# Nanobody variants against the probable leucocin-A immunity protein

The target was the probable leucocin-A immunity protein of *Leuconostoc gelidum*.

Target sequence: MRKNNILLDDAKIYTNKLYLLLIDRKDDAGYGDICDVLFQVSKKLDSTKNVEALINRLVNYIRITASTNRIKFSKDEEAVIIELGVIGQKAGLNGQYMADFSDKSQFYSIFER

Starting nanobody, numbered sequentially along the chain: EVQLVESGGGVVQPGGSLRLSCAASGFTLGKFPMYWYRQAAGIERELIAAILPSGSTKYVDSVKGRFTISRDNSENTMYLQMNSLRAEDTGLYYCATDLTLGTIIMESYWGQGTLVTVSS

The predicted pose of the binder on its target:
């Protein structure tokens, strides 16, 4: 009975790994925004009621932001995004309910209590 | 070893200005979110400002327009410029960060604080 712990651990591992792969380019168009969101998702993973849905929203944000800014991810970066996608696909119909995939504010909890 | 050291606190009159510094060591400041908190006597510590890796800044309403968070990545130092100070701004000011030092664990780090007193 450790499937939820394994899924949460994998979500943290891949979210943090992608952050570290991208953070040196935080000043390049789109990269800083993706990094900010990656960090906020990583913080929120311990308190979210639905890891899969949060990761699905994350992957959608990453793909749209990358397309908008014409980002071409490296092989290593793409492999991590794909692993996050596998986690997010487990959300099913509930994870597909998103109001605005390009909205960075959906991830911020800095001033929420 | 991660360390955050605040400086620049002092006594100022209402309407005055003060600039706080947070010198970081043991990590690259610009790669992680950085925060300013304040704590008045008998009140819980409150987050007042943040600067994110992208350079994006966030403020609570009570300081917006008066306080400016900034950083100098070449000096590994964060700043808080405080203008139009009020008596209710009196308190102990802390810098803080969240670091992902492992693949799973996120840890919060805090400075010891610097005292700001706004009094006539």
């Amino acid at each position: 009975m450790r499937k939820n712990n394994i899924l949460l651990d994998d979500a943290k591992i891949y979210t943090n790994k992608l952050y570290l792969l991208l953070i040196d380019r935080k000043d390049d168009a789109g990269y800083g925004d993706i990094c900010d969101v990656l960090f906020q998702v990583s913080k929120k993973l311990d308190s979210t009621k639905n890891v899969e849905a949060l990761i699905n929203r994350l992957v959608n944000y990453i793909r749209i932001t990358a397309s908008t800014n014409r980002i071409k991810f490296s092989k290593d970066e793409e492999a991590v995004i794909i692993e996050l996608g596998v986690i997010g696909q487990k959300a099913g119909l509930n994870g597909q309910y998103m109001a605005d995939f390009s909205d960075k504010s959906q991830f911020y909890s800095i001033f929420e209590r | 070893e991660v360390q955050l050291v605040e400086s620049g606190g002092g006594v100022v009159q209402p309407g005055g200005s003060l600039r706080l510094s947070c010198a970081a060591s043991g990590f690259t400041l610009g790669k992680f979110p950085m925060y300013w908190y304040r704590q008045a006597a008998g009140i819980e510590r409150e987050l007042i400002a943040a600067i994110l890796p992208s350079g994006s800044t966030k403020y609570v309403d009570s300081v917006k327009g008066r306080f400016t968070i900034s950083r100098d990545n070449s000096e590994n130092t964060m700043y808080l410029q405080m203008n139009s100070l009020r008596a209710e701004d009196t308190g102990l000011y802390y810098c803080a960060t969240d670091l992902t030092l492992g693949t799973i664990i996120m840890e919060s780090y805090w400075g010891q604080g610097t005292l700001v007193t706004v009094s006539s």

All structures and binding outcomes described here were computed, and none was measured experimentally.

## Combined mutations in the CDR loops

The first variant, G30W+F32T+I104N+M106D, was predicted to bind far more loosely than the starting nanobody. Originally, binder F32 in CDR1 and M106 in CDR3 both lay against target F39, binder I104 met target D9 and I13, and binder G30 grazed target K26. The variant could not be placed reliably on the target. Making three hydrophobic side chains polar or charged may have disrupted the packing, although no single mutation could be blamed.

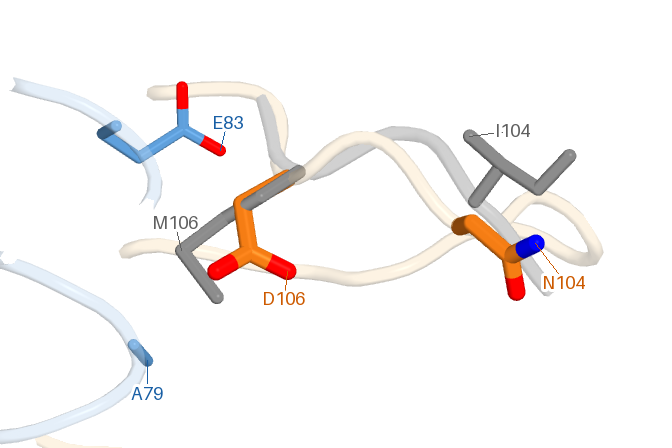
M106D and I104N near target A79 and E83, with the earlier binder overlaid on the new pose (old side chains gray, new ones orange, target residues blue). Each close-up shows one of several predicted models, with close polar atoms joined by dashes; the text goes by what most predictions agree on, which may be fewer bonds.

According to the structural model, F32Y+T100I+T103Y+M106L greatly decreased binding. In the starting nanobody, T100 and the backbone of T103 engaged target N16, while binder F32 and M106 shared target F39. Both patches were altered at once, and the resulting pose was too uncertain to show which had suffered.

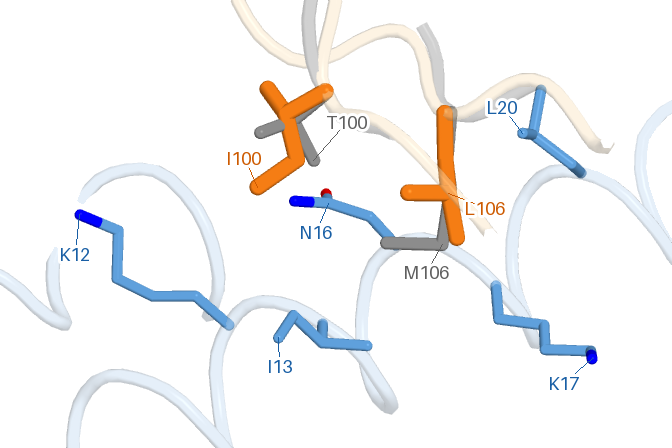
M106L and T100I near target I13, N16 and L20, with the earlier binder overlaid.

With L52F+K58E+D98E+I104T, the binder was expected to bind more avidly, and this variant became the parent sequence, the best design so far and the basis for further mutation. In CDR2, F52 kept the leucine's contacts with target D36 and Y108, and E58 reached target I110 as well as Y108 and F111. In CDR3, E98 preserved the salt bridge to target K43, while T104 stayed on target I13 and exchanged D9 for K12. An aromatic ring at 52 or a longer acid at 98 may have fitted better, but their contributions were not separated.

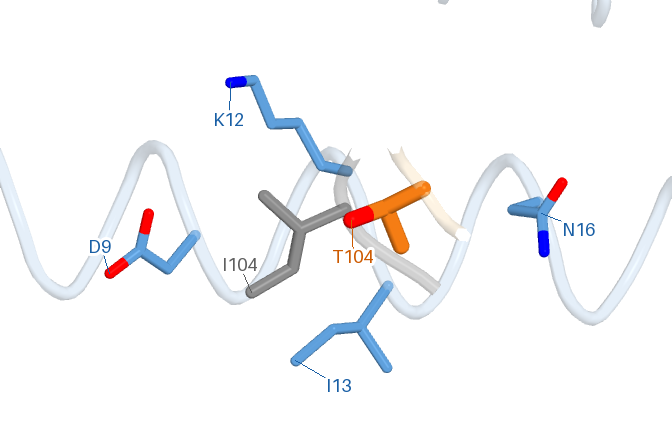
I104T beside target D9, K12, I13 and N16.

The variant F52L+P53E+Y59V+E98Y was predicted to bind much more loosely than this parent. It removed the acid paired with target K43 and put a charge where binder P53 had rested on the hydrophobic target I23. Either seemed a likelier cause than restoring leucine at 52 or replacing binder Y59, which only brushed target F111, but no dependable pose was available to confirm this.

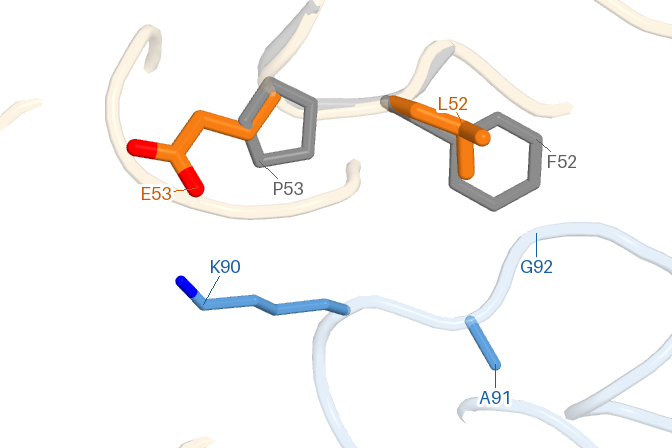
F52L and P53E near target K90, A91 and G92, with the parent overlaid.

In the model, K31R+P53R+E58Q+M106K sharply decreased binding and left the binder's position unresolved. Binder K31 had paired with target D24, and binder E58 had lain against target Y108, I110 and F111. The more drastic substitutions put positive charges where binder P53 and M106 had met target I23 and F39, respectively, plausibly a poor match for those nonpolar side chains.

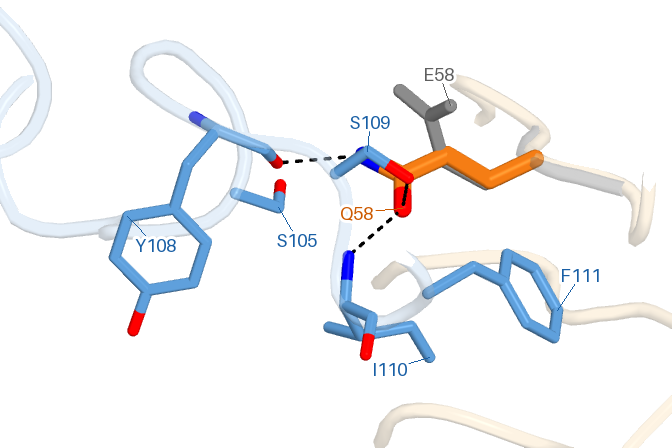
E58Q near target Y108, I110 and F111, with the parent overlaid.

With G30D+S54Y+E58L+M106Y, the binder was expected to bind far less avidly. The parent's small S54 sat against target G32 and hydrogen-bonded to target D36 and K104, an arrangement that tyrosine might not fit. With three accompanying mutations and no trustworthy pose, this remained a conjecture.

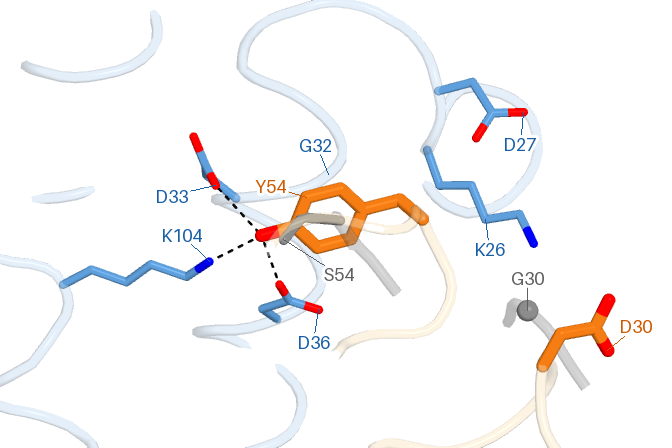
S54Y and G30D with target K26, G32, D36 and K104.

## CDR1 and CDR3 around target Y19

K31Y was predicted to bind about as tightly as the parent sequence, which was retained. The tyrosine kept the backbone hydrogen bond to target Y19 and the contact with target I23. It replaced the salt bridge to target D24 with a hydrogen bond and lay against target D24 and K26, apparently an even exchange.

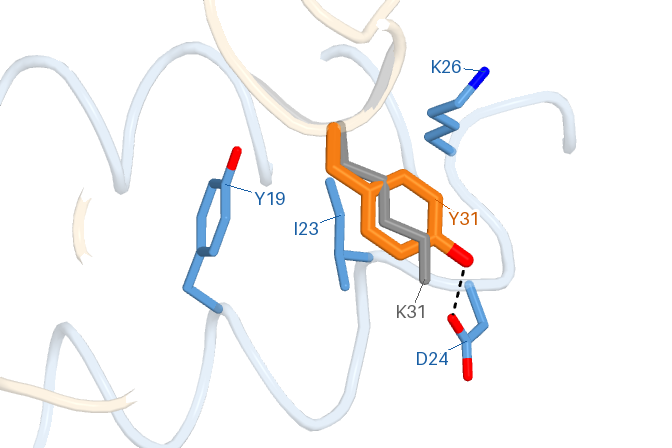
K31Y beside target Y19, I23, D24 and K26.

According to the model, G102S increased binding, and it was carried into the parent sequence. The CDR3 glycine had made no consistent contact, and serine only skimmed target N16 and L20. Elsewhere, binder F32 and T100 both gained contact with target Y19, and T100 also met target N16, while binder T104 and M106 lost target K12 and K43, respectively. The benefit was probably indirect, perhaps because serine restricted the loop's flexibility.

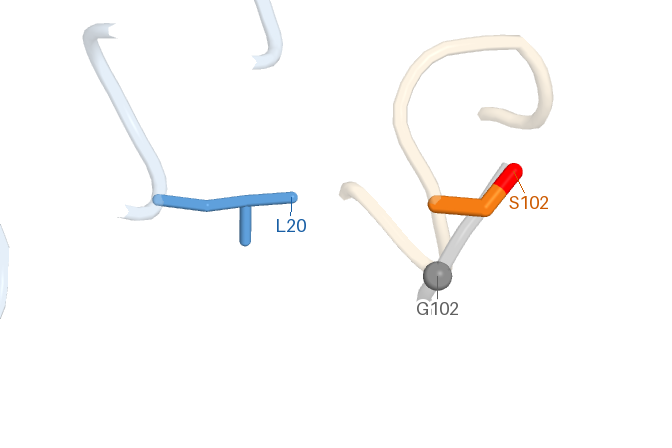
G102S beside target L20.

With K31Y added to this new parent, the binder was expected to bind less avidly. The tyrosine made the same contacts as before, but binder F32 shifted from target Y19 to F39, and binder T100 lost target N16 and Y19. New contacts from binder A50 to target F111 and from binder D61 to target R113 did not compensate. A previously neutral mutation thus seemed to undo the packing that had accompanied S102.

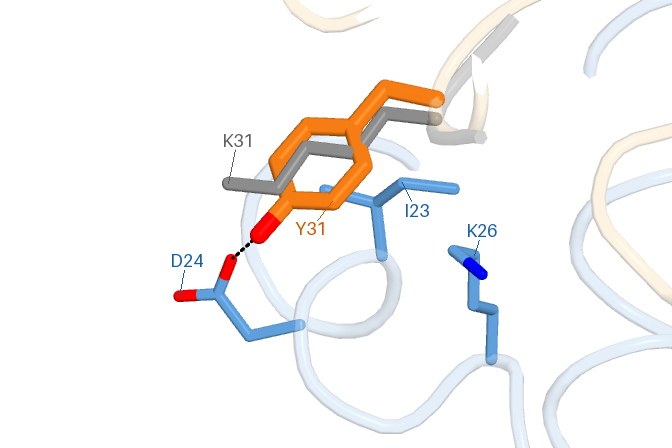
K31Y in the S102 background, beside target I23, D24 and K26.

## The surface spanning target I23, F39 and K43

P53W was predicted to loosen binding greatly. The CDR2 proline had nestled against target I23 and K26, whereas the tryptophan variant had no well-defined pose. The large ring may have lacked room, or the loop may have depended on proline's constrained backbone.

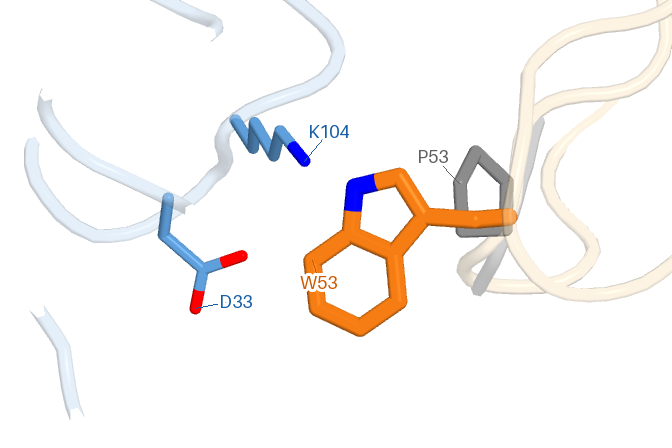
P53W near target D33 and K104, with the parent overlaid.

In the structural model, P33W severely decreased binding. This CDR1 proline had lain directly on target F39. Although tryptophan can pack well with phenylalanine, no reliable complex emerged, suggesting that the site needed a compact residue.

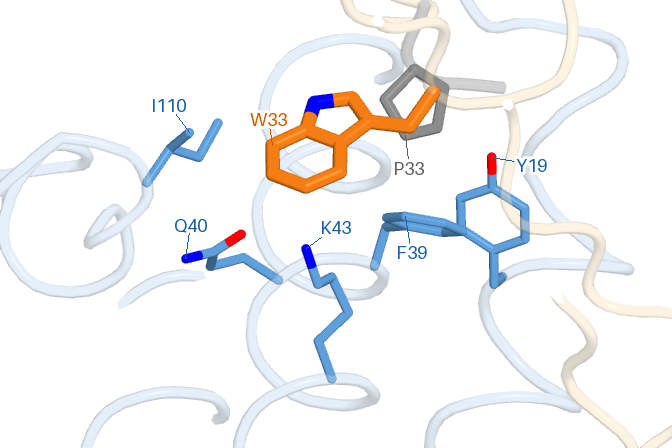
P33W with target Y19, F39, Q40 and K43.

With E98F, the binder was expected to bind far less avidly. Phenylalanine still touched target F39 but lost both the packing and the salt bridge with target K43. Further along CDR3, T100 lost target Y19, and T103 lost target I13 and its hydrogen bond to target N16. New CDR2 contacts did not offset this, suggesting that the charge pair helped anchor the whole loop.

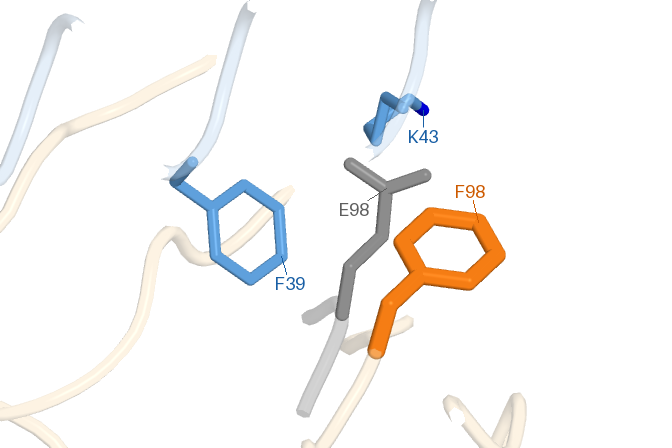
E98F beside target F39 and K43.

Y35Q was predicted to bind more loosely than the parent. The CDR1 tyrosine had only light contact with target Q40, K43 and I110, and glutamine retained just the last. Binder F52 also moved from target Y108 to Q40, but these modest changes did not clearly explain the loss.

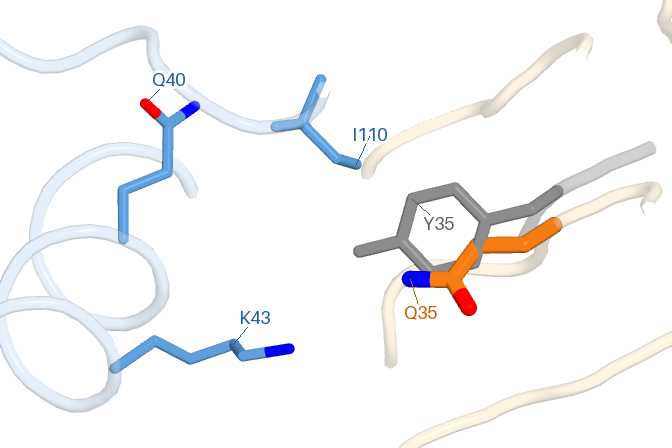
Y35Q with target Q40, K43 and I110.

According to the model, P33V+P53Y+E98L+S102D greatly decreased binding. It replaced the prolines lying on target F39 and I23, removed the acid facing target K43, and put a charge near target L20. No credible pose was obtained, but the result agreed with the single mutations at binder positions 33, 53 and 98.

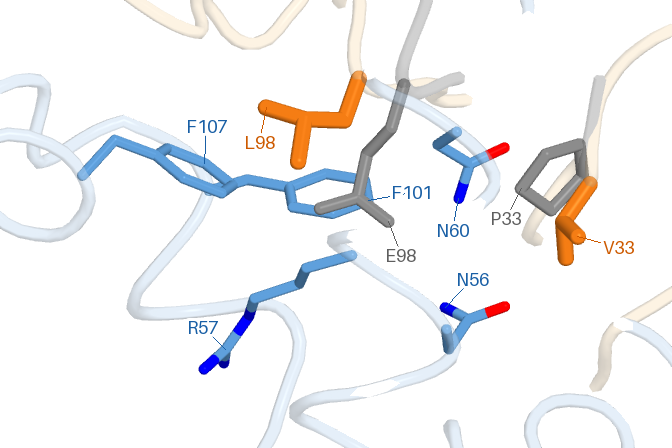
E98L and P33V near target N56, R57, N60 and F107, with the parent overlaid.

## The patch around target N16 and Y19, and its neighbours

With F32E, the binder was expected to bind less avidly. The phenylalanine had rested on target Y19, which glutamate scarcely reached. Binder G30 and K31 gained contacts around target D24 and K26, but these apparently could not replace the aromatic packing.

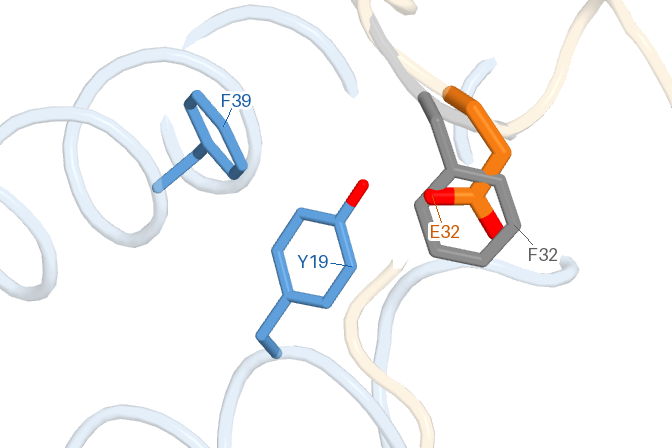
F32E beside target Y19 and F39.

T100L was predicted to tighten binding and was adopted into the parent sequence. Leucine met the same target residues as threonine, namely N16, Y19 and L20, while binder M106 shifted from target S42 to K43. The larger, nonpolar side chain probably covered this mostly hydrophobic patch more fully.

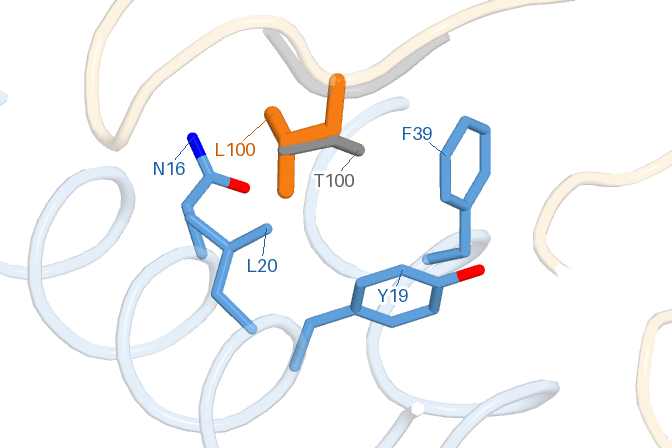
T100L with target N16, Y19, L20 and F39.

In the model, F52Y+S56R+T103V+M106L left binding essentially unaffected, and the parent was kept. Binder R56 formed a salt bridge with target D33 in place of the serine's hydrogen bond to target K104. Binder V103 preserved the backbone hydrogen bond to target N16 and added packing there. However, binder positions 52, 100 and 106 lost target Y108, L20 and K43, respectively, so gains and losses may have cancelled.

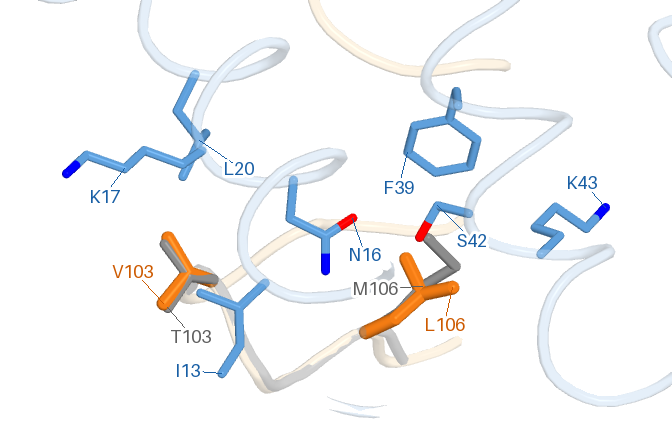
T103V and M106L with target I13, N16, K17, F39 and K43.

With Y35D, the binder was expected to bind much as before, and the mutation was not carried forward. In this parent, the tyrosine hydrogen-bonded to target K43 and lay against target I110, whereas aspartate made no persistent contact. A new salt bridge between binder E58 and target R113 may have compensated. Why aspartate was tolerated here when glutamine had been costly in the earlier parent remained unclear.

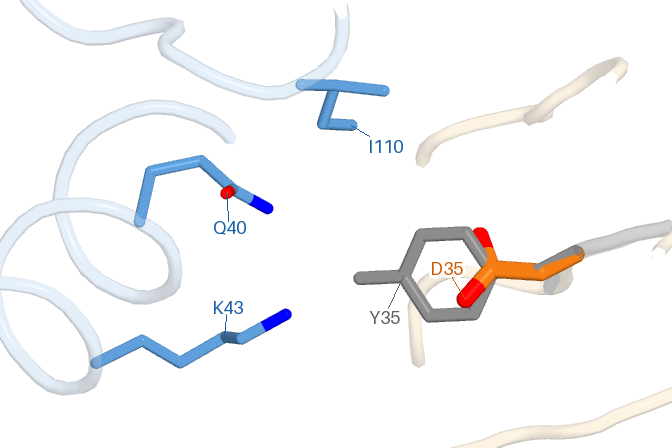
Y35D with target Q40, K43 and I110.

## The interface as a whole

The best design carried L52F+K58E+D98E+T100L+G102S+I104T. Its interface was modelled with confidence, and its predicted binding was far better than that of the starting nanobody.

Final sequence: EVQLVESGGGVVQPGGSLRLSCAASGFTLGKFPMYWYRQAAGIERELIAAIFPSGSTEYVDSVKGRFTISRDNSENTMYLQMNSLRAEDTGLYYCATELLLSTTIMESYWGQGTLVTVSS

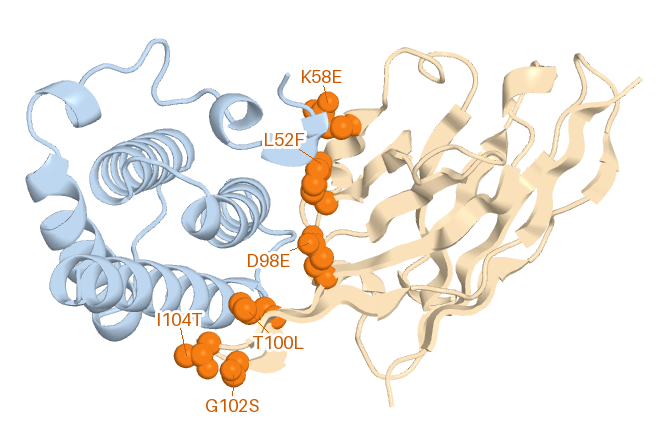
The final complex, with the target pale blue, the binder pale orange and side chains that differ from the start as orange spheres.

The predictions favored an acid at binder position 98 to pair with target K43, together with hydrophobic cover for target Y19 from binder F32 and L100. They preferred serine to glycine at 102, probably for its effect on the loop, and supported keeping the compact binder prolines 33 and 53 against target F39 and I23. Every improved variant also retained binder S54 facing target D36, binder K31 facing target D24, and binder M106 on target F39. Binder F52, E58 and T104 were favored only as a group with E98, and position 35 gave mixed evidence.

The clearest changes to avoid were tryptophan at 33 or 53, a hydrophobic replacement for the acid at 98, and an acid at 32. Tyrosine at 31 was also disfavored once S102 was present, showing that a mutation tolerated in one parent sequence needed reassessing in the next.